Designing a minibinder against a Rhodococcus immunity protein 52 domain

This site mixes exposed aromatic rings with acidic and basic side chains, many of them on strands and loops. A helical binder has to cover the greasy patches while placing its own charges among neighbors of both signs. The target is an Immunity protein 52 domain-containing protein from Rhodococcus, possibly just one domain of it, and the binder has 63 residues.

Target sequence: MSFFGRRPTVAGYWGTRVQSSQEVAQTMRAFLDDLEAIDPELALSLVSTAEFDKVPADLSVDGLVRIFEHSRSKEMGYSDTPGPGYDIDLSPEDGTARRVGAWVGGLETSAPNSVLVSLPTETQLTDSTRRLLDPDIGDAIMRVIVKHWEPERARWSIGDYRHLQNRSKGEVEVGWETYFHSGVTFDRSALPQSAVVEELPTGTLIRLGDKPMQVDAADIVAVRAALGYPVQAPQWVRSSPLHQMSRNVLTGWPASPFDSIVRWHSEPTCSRGSSIRIQRFGGRWSAIC

Starting binder: MREELLELIKDKSPIQQILIIRGAKRIYFDYPPSMTKEQLLEFVEKNPEKLKDFNYVEEIISR

The predicted pose of the binder on its target:
Amino acid sequence: MSFFGRRPTVAGYWGTRVQSSQEVAQTMRAFLDDLEAIDPELALSLVSTAEFDKVPADLSVDGLVRIFEHSRSKEMGYSDTPGPGYDIDLSPEDGTARRVGAWVGGLETSAPNSVLVSLPTETQLTDSTRRLLDPDIGDAIMRVIVKHWEPERARWSIGDYRHLQNRSKGEVEVGWETYFHSGVTFDRSALPQSAVVEELPTGTLIRLGDKPMQVDAADIVAVRAALGYPVQAPQWVRSSPLHQMSRNVLTGWPASPFDSIVRWHSEPTCSRGSSIRIQRFGGRWSAIC
Amino acid sequence: MREELLELIKDKSPIQQILIIRGAKRIYFDYPPSMTKEQLLEFVEKNPEKLKDFNYVEEIISR
């Protein structure tokens, strides 16, 4: 039972974009309308308070302005602090395992601007929320994020895919769906054959198959290689996929999905003087809580 | 809860306090095992630097 981290999240990220509370409220309202149009289970009605409670909220543009302004009020100690932006946390009426969070309208500090849609884990699904893990719903959420927030990068992902990547700060995170703005270059010929590539008005969307929760680790690695990132053999499993999330030595080779990764030469696109290291690690994952 | 959090981090700069509180809120609502407000306060007391780290917060909520 000790495995966690299969909560799907669809998230977009961008650098500095200083906006007024009116601007972010207008964008948020339009975004929430489109989310609800995807599926009524994506309708949100509660806001988190400063006491970390969830209460009914006025989510009109005017109500959102007040929520966003309060997130930066002098009660939070930064009425004269430049540009941290605004935050909001919204959940559905039943308050269950799905929500929208956003940090928007500010300078990039140690954190980017972001919007995030959290979906139920497989074990948290109810009869009314079962559709939320369908690929067409995840794809629609991604497109609504891209449409309204115009992120520099976005992804539909779970912890399994995230941990596989050992990302450096600022890298595009690869997921079942991966979006990046047109300024990001990638090698189309290195993409896996399972990848469906679509050009959107502002960037590129890559989809890896039709089963969001079952993306092959090799496909994640191939998309990373196409983006020019270091290709490291995941070292979190020595025996089975479930053991990958508990305890593994990062100095060993993982089970069968990683045999093909270990045997492949990665042809990184790094320049002279930057070595690409394909390192074998024993994978060790801790059971969390 | 907010007043207790601010007391725990009163030695941090205003922008650091903002980042810590935002990180704590995201973990409190998104971390798959539910936690009490008391457990969150203990976590913040022991780990304020981690809560400013966006990548750490994202790792926790996706577990």
């Amino acid at each position: 039972m000790s495995f966690f981290g299969r909560r799907p999240t669809v998230a977009g990220y961008w650098g500095t974009r200083v906006q007024s509370s009116q601007e972010v409220a207008q964008t948020m309202r339009a975004f929430l309308d489109d989310l609800e149009a995807i599926d009524p289970e994506l309708a949100l009605s509660l806001v988190s308070t400063a006491e970390f409670d969830k209460v009914p909220a006025d989510l009109s543009v005017d109500g959102l302005v007040r929520i966003f302004e309060h997130s930066r009020s002098k009660e939070m100690g930064y009425s004269d602090t430049p540009g941290p932006g605004y935050d909001i946390d919204l959940s559905p009426e039943d308050g269950t395992a799905r929500r929208v969070g956003a940090w928007v309208g500010g300078l990039e500090t140690s954190a980017p601007n972001s919007v995030l849609v959290s979906l139920p884990t497989e074990t948290q699904l109810t009869d009314s929320t079962r559709r939320l893990l369908d690929p067409d719903i995840g794809d629609a959420i991604m497109r609504v994020i891209v449409k309204h927030w115009e992120p520099e990068r976005a992804r539909w992902s779970i912890g399994d895919y995230r941990h596989l990547q050992n990302r450096s700060k600022g890298e595009v995170e690869v997921g079942w769906e991966t979006y990046f703005h047109s300024g990001v270059t990638f090698d189309r010929s290195a993409l896996p054959q399972s990848a469906v590539v679509e050009e959107l008005p502002t960037g590129t969307l890559i989809r890896l198959g039709d089963k969001p929760m079952q993306v092959d680790a090799a496909d994640i690695v191939a998309v990373r290689a196409a983006l020019g990132y270091p290709v490291q053999a995941p070292q979190w499993v020595r025996s089975s996929p479930l053991h990958q999330m508990s305890r593994n030595v990062l100095t060993g080779w993982p089970a069968s999905p990683f045999d093909s990764i270990v045997r492949w030469h990665s042809e990184p696109t790094c320049s002279r003087g930057s070595s690409i290291r394909i390192q074998r690690f024993g994978g060790r994952w801790s059971a969390i809580c | 809860m907010r007043e207790e959090l601010l007391e725990l981090i009163k030695d941090k700069s205003p922008i650091q306090q903002i980042l810590i509180i935002r990180g704590a809120k995201r973990i409190y609502f998104d971390y798959p095992p539910s936690m009490t407000k008391e457990q969150l306060l203990e976590f913040v007391e022991k780990n304020p630097e981690k809560l400013k780290d966006f990548n750490y917060v994202e790792e926790i909520i996706s577990r």

All structures and outcomes here are computed, and none is measured. Each trial alters the running best, which at first is the starting binder. Swapped residues always belong to the binder, and the residues they touch belong to the target.

Trial 1. F29D replaces a ring in the loop after helix 2 that packs against target S48, F52, K54 and R99. Relative to the running best, the swap is predicted to favor complex formation, and it is carried forward. The pose shifts, and D29 hydrogen-bonds to S48 and makes backbone hydrogen bonds with K54 and R99. A small acid probably suits this polar, partly basic patch better than a ring does, even with target D89 nearby.

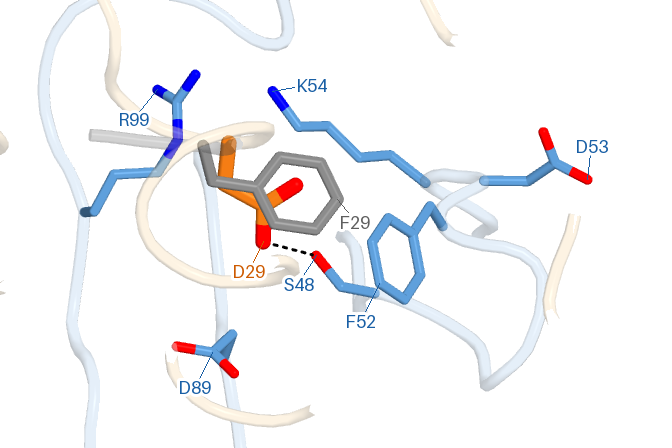
F29D, with the old side chain in gray, the new one in orange and target S48, F52, K54, D89 and R99 in blue. Here and below, any dashes link polar atoms that lie close in one sampled model; only those that persist from model to model count as bonds in the text.

Trial 2. R2H changes a helix 1 residue that rests on target A50 and makes a backbone hydrogen bond with E51. With this swap, the binder is predicted to bind far less tightly, and the variant is dropped. No reliable pose emerges, and the arginine's modest contacts do not explain so large a loss.

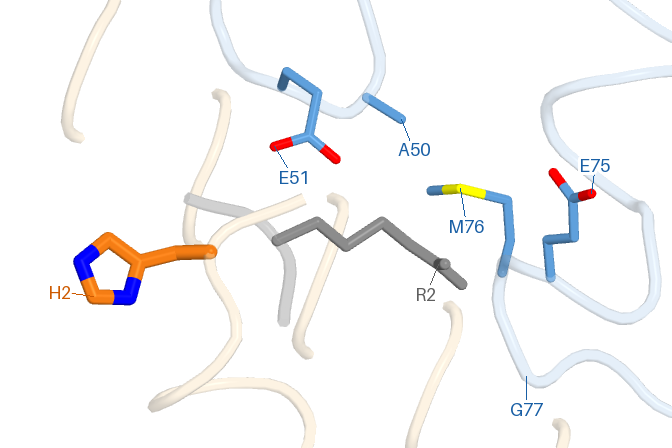
R2H overlaid on the earlier pose, near target A50, E51, E75 and M76.

Trial 3. N55D and S62M lie in helix 5, and R63Q is at the C-terminus. N55 grazes target R167, S62 hydrogen-bonds to R162 and the R7 backbone, and R63 brushes the target's N-terminal segment. Given these swaps, the variant is expected to surpass the running best in binding, so all three are kept. In a shifted pose, M62 retains the R7 bond and lies across R155, S157, I158, G159 and R162, while D55 and Q63 touch only lightly. Methionine's added packing is a plausible cause, as is the more negative charge beside target arginines, but neither is isolated.

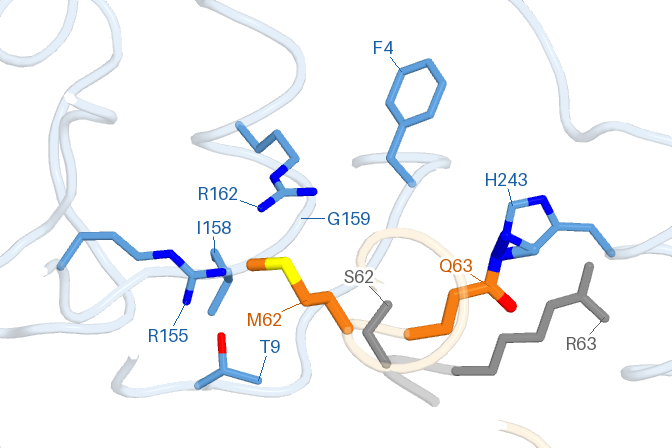
S62M and R63Q, with target F4, T9, R155, I158, G159 and R162.

Trial 4. I18Y alters a helix 2 residue nestled against target M76, Y78 and P84. In helix 5, E59K removes a hydrogen bond to H163, and I60V changes a residue with no lasting contact. The prediction is a large regression from the running best, and the set is discarded. The model cannot place this variant with confidence. Tyrosine may crowd the hydrophobic patch, or lysine may be repelled by target R162.

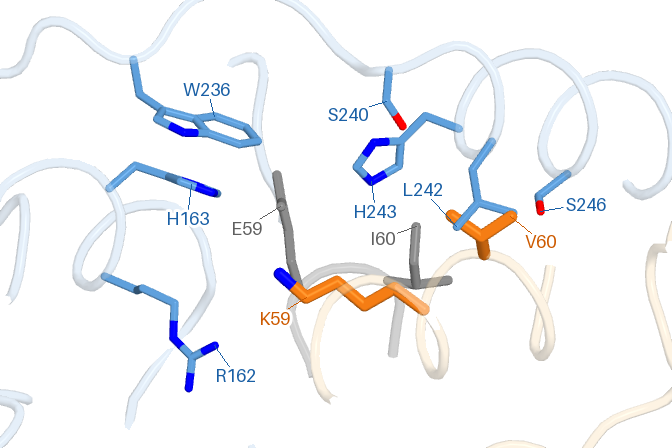
E59K and I60V overlaid on the earlier pose, near target R162, H163 and H243.

Trial 5. I15D puts an acid in helix 2, where isoleucine packs against target P84 and T109. Predicted binding is sharply down against the running best, which stays as it is. No dependable pose results. Aspartate is short and a poor helix former, so it may unsettle the helix while offering little surface for packing.

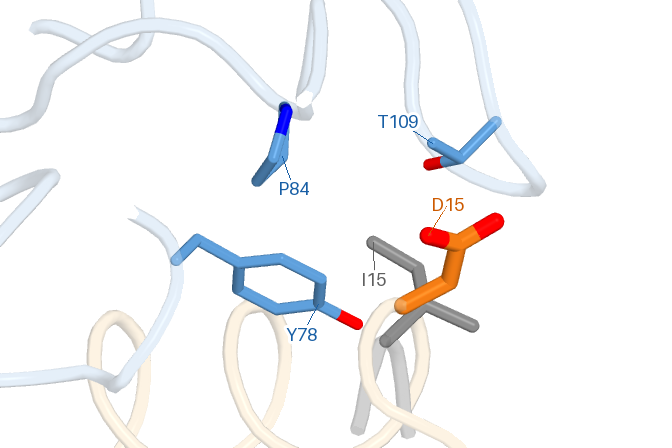
I15D overlaid on the earlier pose, near target Y78, P84 and T109.

Trial 6. G23A adds a methyl group in helix 2, where glycine just reaches target W103. In the model, the swap seems to leave complex formation about unaffected, and it is not kept. A23 also only skims W103, and salt bridges are traded elsewhere as the pose shifts. The methyl apparently fits without burying much.

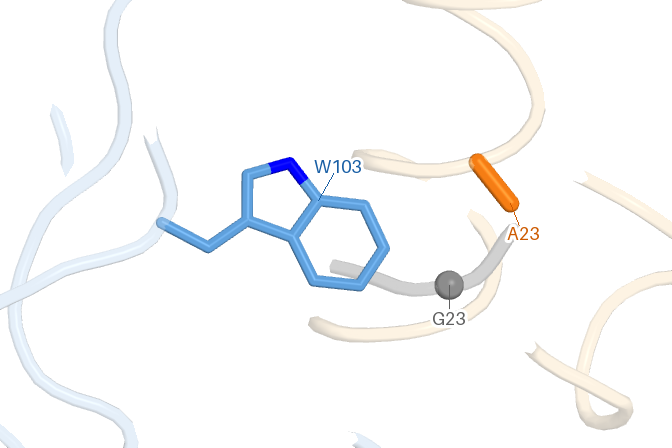
G23A beside target W103.

Trial 7. E59M replaces the helix 5 glutamate that packs against and hydrogen-bonds to target H163. The binder is predicted to bind about as tightly as before, so the running best stands. M59 makes only glancing contact with F4 and R162, and the shifted pose lacks a salt bridge that binder R2 made with target E75. Neither that bridge nor the H163 bond seems essential.

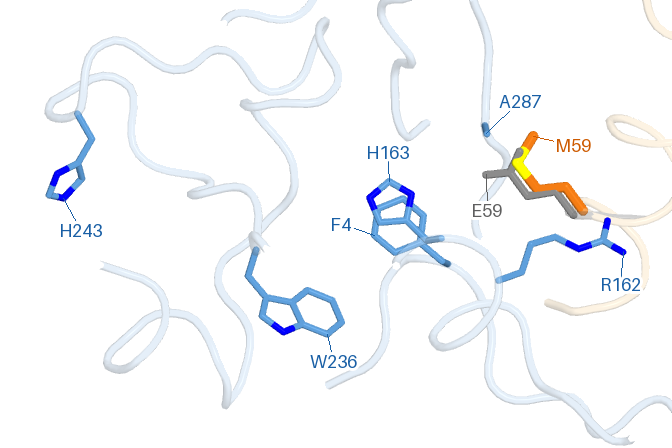
E59M, with target F4, R162, H163 and H243.

Trial 8. M1Y changes the N-terminal residue, which touches target E51 and F52, and comes with E58D and I60S in helix 5. E58 hydrogen-bonds to Y13 and forms salt bridges with R155 and R162, whereas I60 has no regular partner. The variant is expected to fall far short of the running best in binding and is set aside. The pose moves, Y1 keeps F52 but loses E51, and D58 merely brushes L116. Aspartate may be one carbon too short for the glutamate's network, though the other swaps could share the blame.

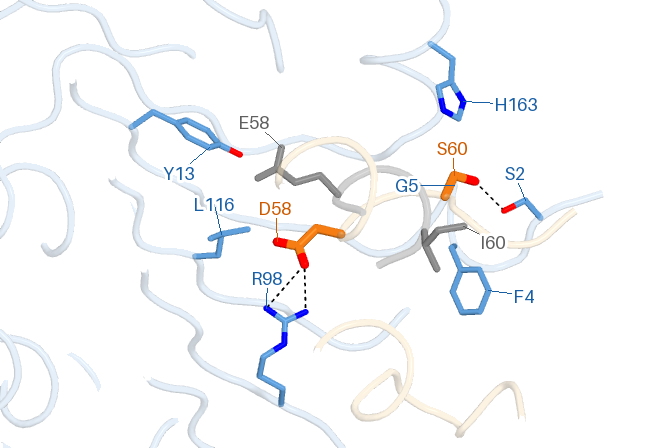
E58D and I60S, with target F4, Y13, L116 and H163.

Trial 9. D30S and Y31F sit in the loop after helix 2, and E59D in helix 5. D30 pairs with target R7, Y31 has no consistent contact, and E59 bonds to H163. The computed result is essentially no change from the running best, and none is adopted. S30 loses the salt bridge and F31 stays unengaged, but D59 and binder D55 both pair with target R162. These gains and losses may cancel.

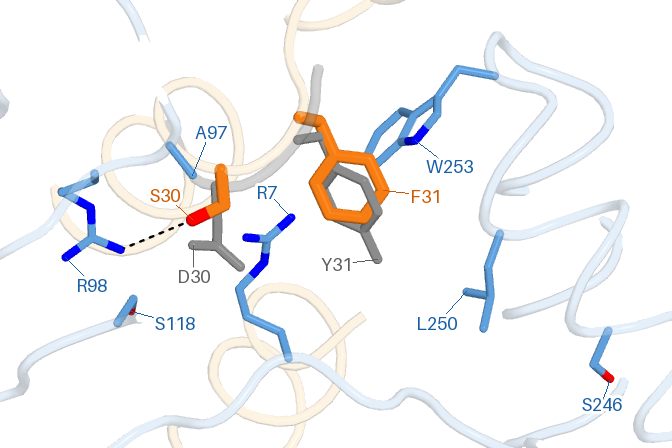
Y31F and D30S, with target R7, A97, R98 and W253.

Trial 10. R2K alters the helix 1 arginine that lies on target A50 and M76 and pairs with E75. L40W enlarges a helix 3 residue touching F52, and M62W enlarges the helix 5 methionine spanning R155 to R162. Predicted binding is far down, and the running best is retained. The variant finds no convincing pose. Either tryptophan could be too bulky for a space that an aliphatic side chain already fills.

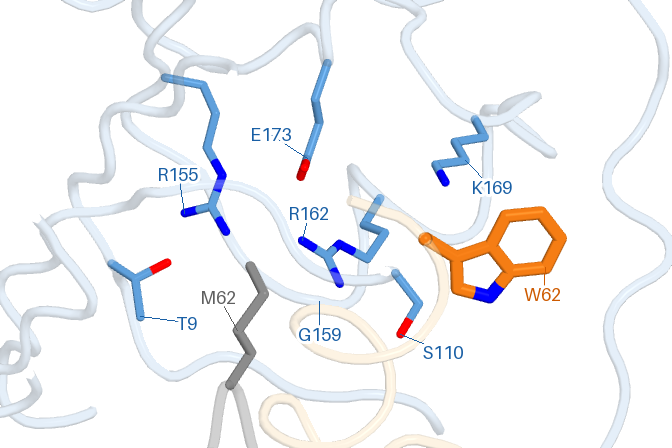
M62W overlaid on the earlier pose, near target T9, R155, G159 and R162.

Trial 11. L5V in helix 1 and Y28F in helix 2 both trim residues that press on target F52, while E59Q neutralizes the partner of H163. Together they are predicted to strongly disfavor complex formation, and they are dropped. No trustworthy pose is obtained. Since position 59 tolerates methionine, suspicion falls on the F52 contacts, where valine has less reach than leucine and phenylalanine lacks tyrosine's hydroxyl.

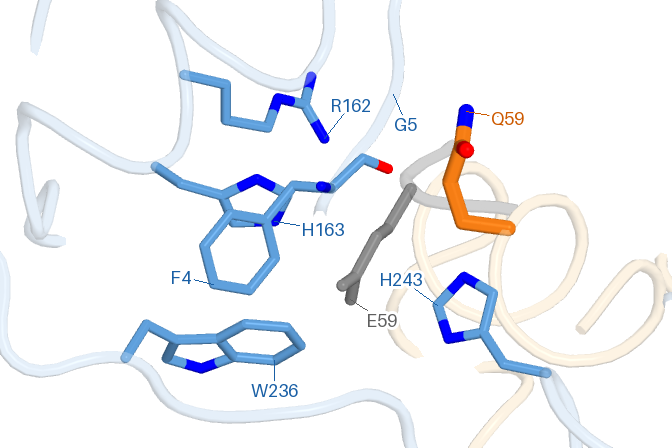
E59Q overlaid on the earlier pose, near target F4, R162 and H163.

Trial 12. I21L and Y28I change helix 2 residues that contact target M76 and F52, respectively, and Y31M changes the unengaged loop tyrosine. With these swaps, the binder is predicted to bind less tightly, so they are not kept. L21 slips almost off M76, I28 still touches F52, and M31 reaches V249 and W253. Binder M1 also loses target E51 as the pose shifts, suggesting that the fit around E51 and F52 is disturbed.

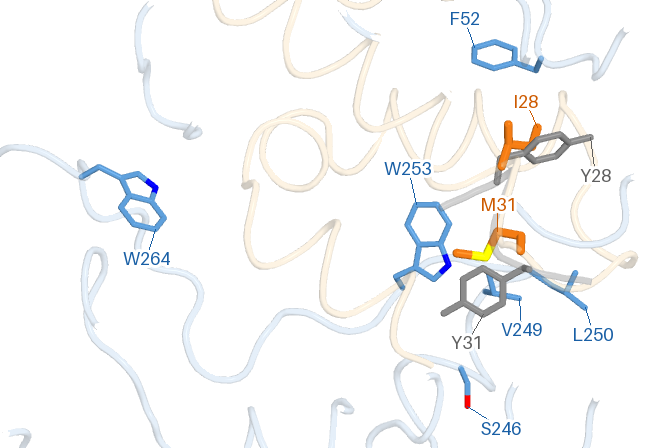
Y31M and Y28I, with target F52, V249 and W253.

Trial 13. Y31N in the loop and Y56F in helix 5 replace tyrosines without stable contacts, while M62S removes the methionine lying across target R155 to R162. The variant is expected to fall short of the running best in binding and is discarded. In a shifted pose, N31 makes backbone hydrogen bonds with R7 and Q124, and F56 meets F258. S62 keeps only its backbone bond to R7, so the lost packing probably outweighs the new contacts.

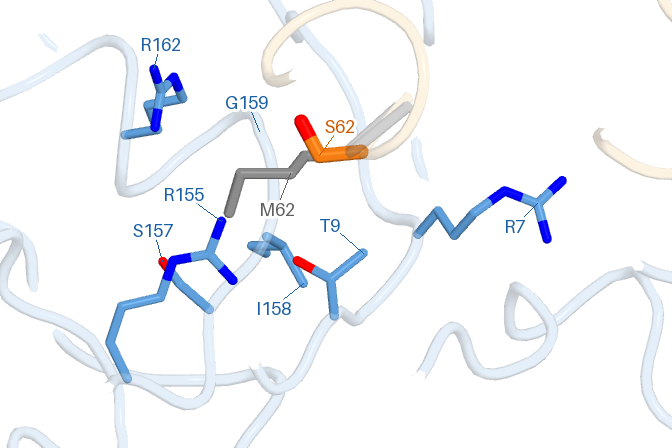
M62S, with target R7, R155, S157, I158, G159 and R162.

Trial 14. D55Y replaces the helix 5 aspartate at the fringe of target R162 and R167. The prediction is a regression from the running best, so aspartate stays. Y55 hydrogen-bonds to R153, and the pose shifts. A small acid probably complements this basic patch better than a neutral ring, even without close contact.

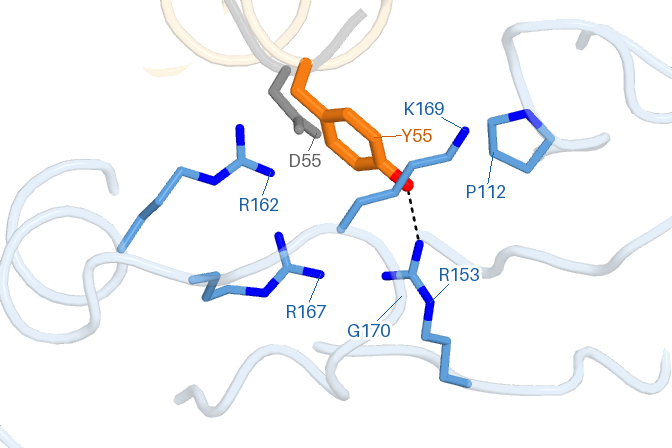
D55Y, with target R153, R162, R167 and K169.

Trial 15. R2H changes the helix 1 residue touching target A50, E75 and M76, and I15E the helix 2 residue on P84 and T109. K52L, in helix 4, replaces a lysine that grazes S110. Predicted binding is up against the running best, and all three are kept. H2 retains A50 and M76, E15 retains T109, and L52 still just reaches S110. The pose shifts, and binder D29 gains a salt bridge with target K54. The contacts do not single out a cause. R2H fares badly alone in trial 2, so its effect seems to depend on the surrounding sequence. Glutamate, longer and more helix-friendly, may suit position 15 where aspartate does not.

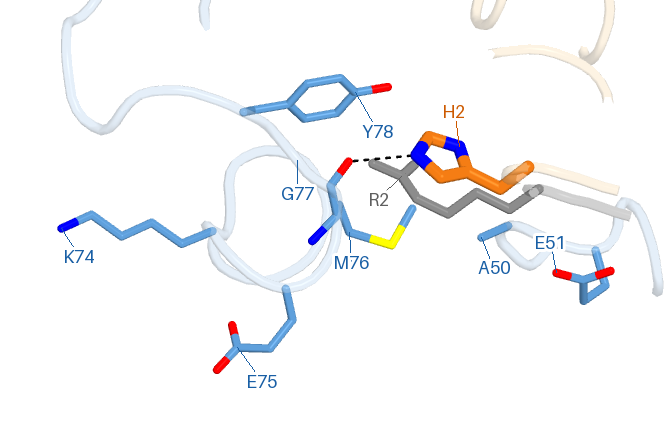
R2H, with target A50, E51, E75 and M76.

The best design overall comes from trial 15 and carries R2H, I15E, F29D, K52L, N55D, S62M and R63Q. It is predicted to bind far better than the starting binder, with a confidently modelled interface.

Final binder: MHEELLELIKDKSPEQQILIIRGAKRIYDDYPPSMTKEQLLEFVEKNPEKLLDFDYVEEIIMQ

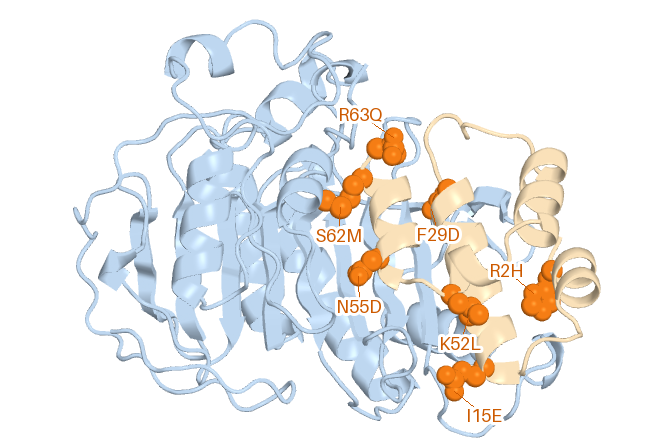
The final complex, with the target in pale blue, the binder in pale orange and side chains that differ from the start as orange spheres.

The predictions favor a hydrophobic collar around target F52, supplied by binder M1, L5, A24, Y28 and L40, with I18 covering target Y78 and P84. Binder R22, K25 and R26 meet the target's acidic D87 and D89, and binder F54 rests on target Y13 and W103, although these four positions are never varied. The target's basic patches appear to want acids: a small one at binder position 29 beside K54, another at 55 near R167, and a longer glutamate at 58 reaching Y13, R155 and R162. At position 62, the predictions favor flexible methionine over serine or tryptophan, always judged alongside other swaps.

Position 23 accepts alanine, and position 59 accepts methionine or aspartate, without predicted gain. The swaps to avoid are aspartate at 15 and tyrosine at 55. On the less certain evidence of combined swaps, the predictions also discourage shortening E58, enlarging I18 or reshaping the side chains around target F52.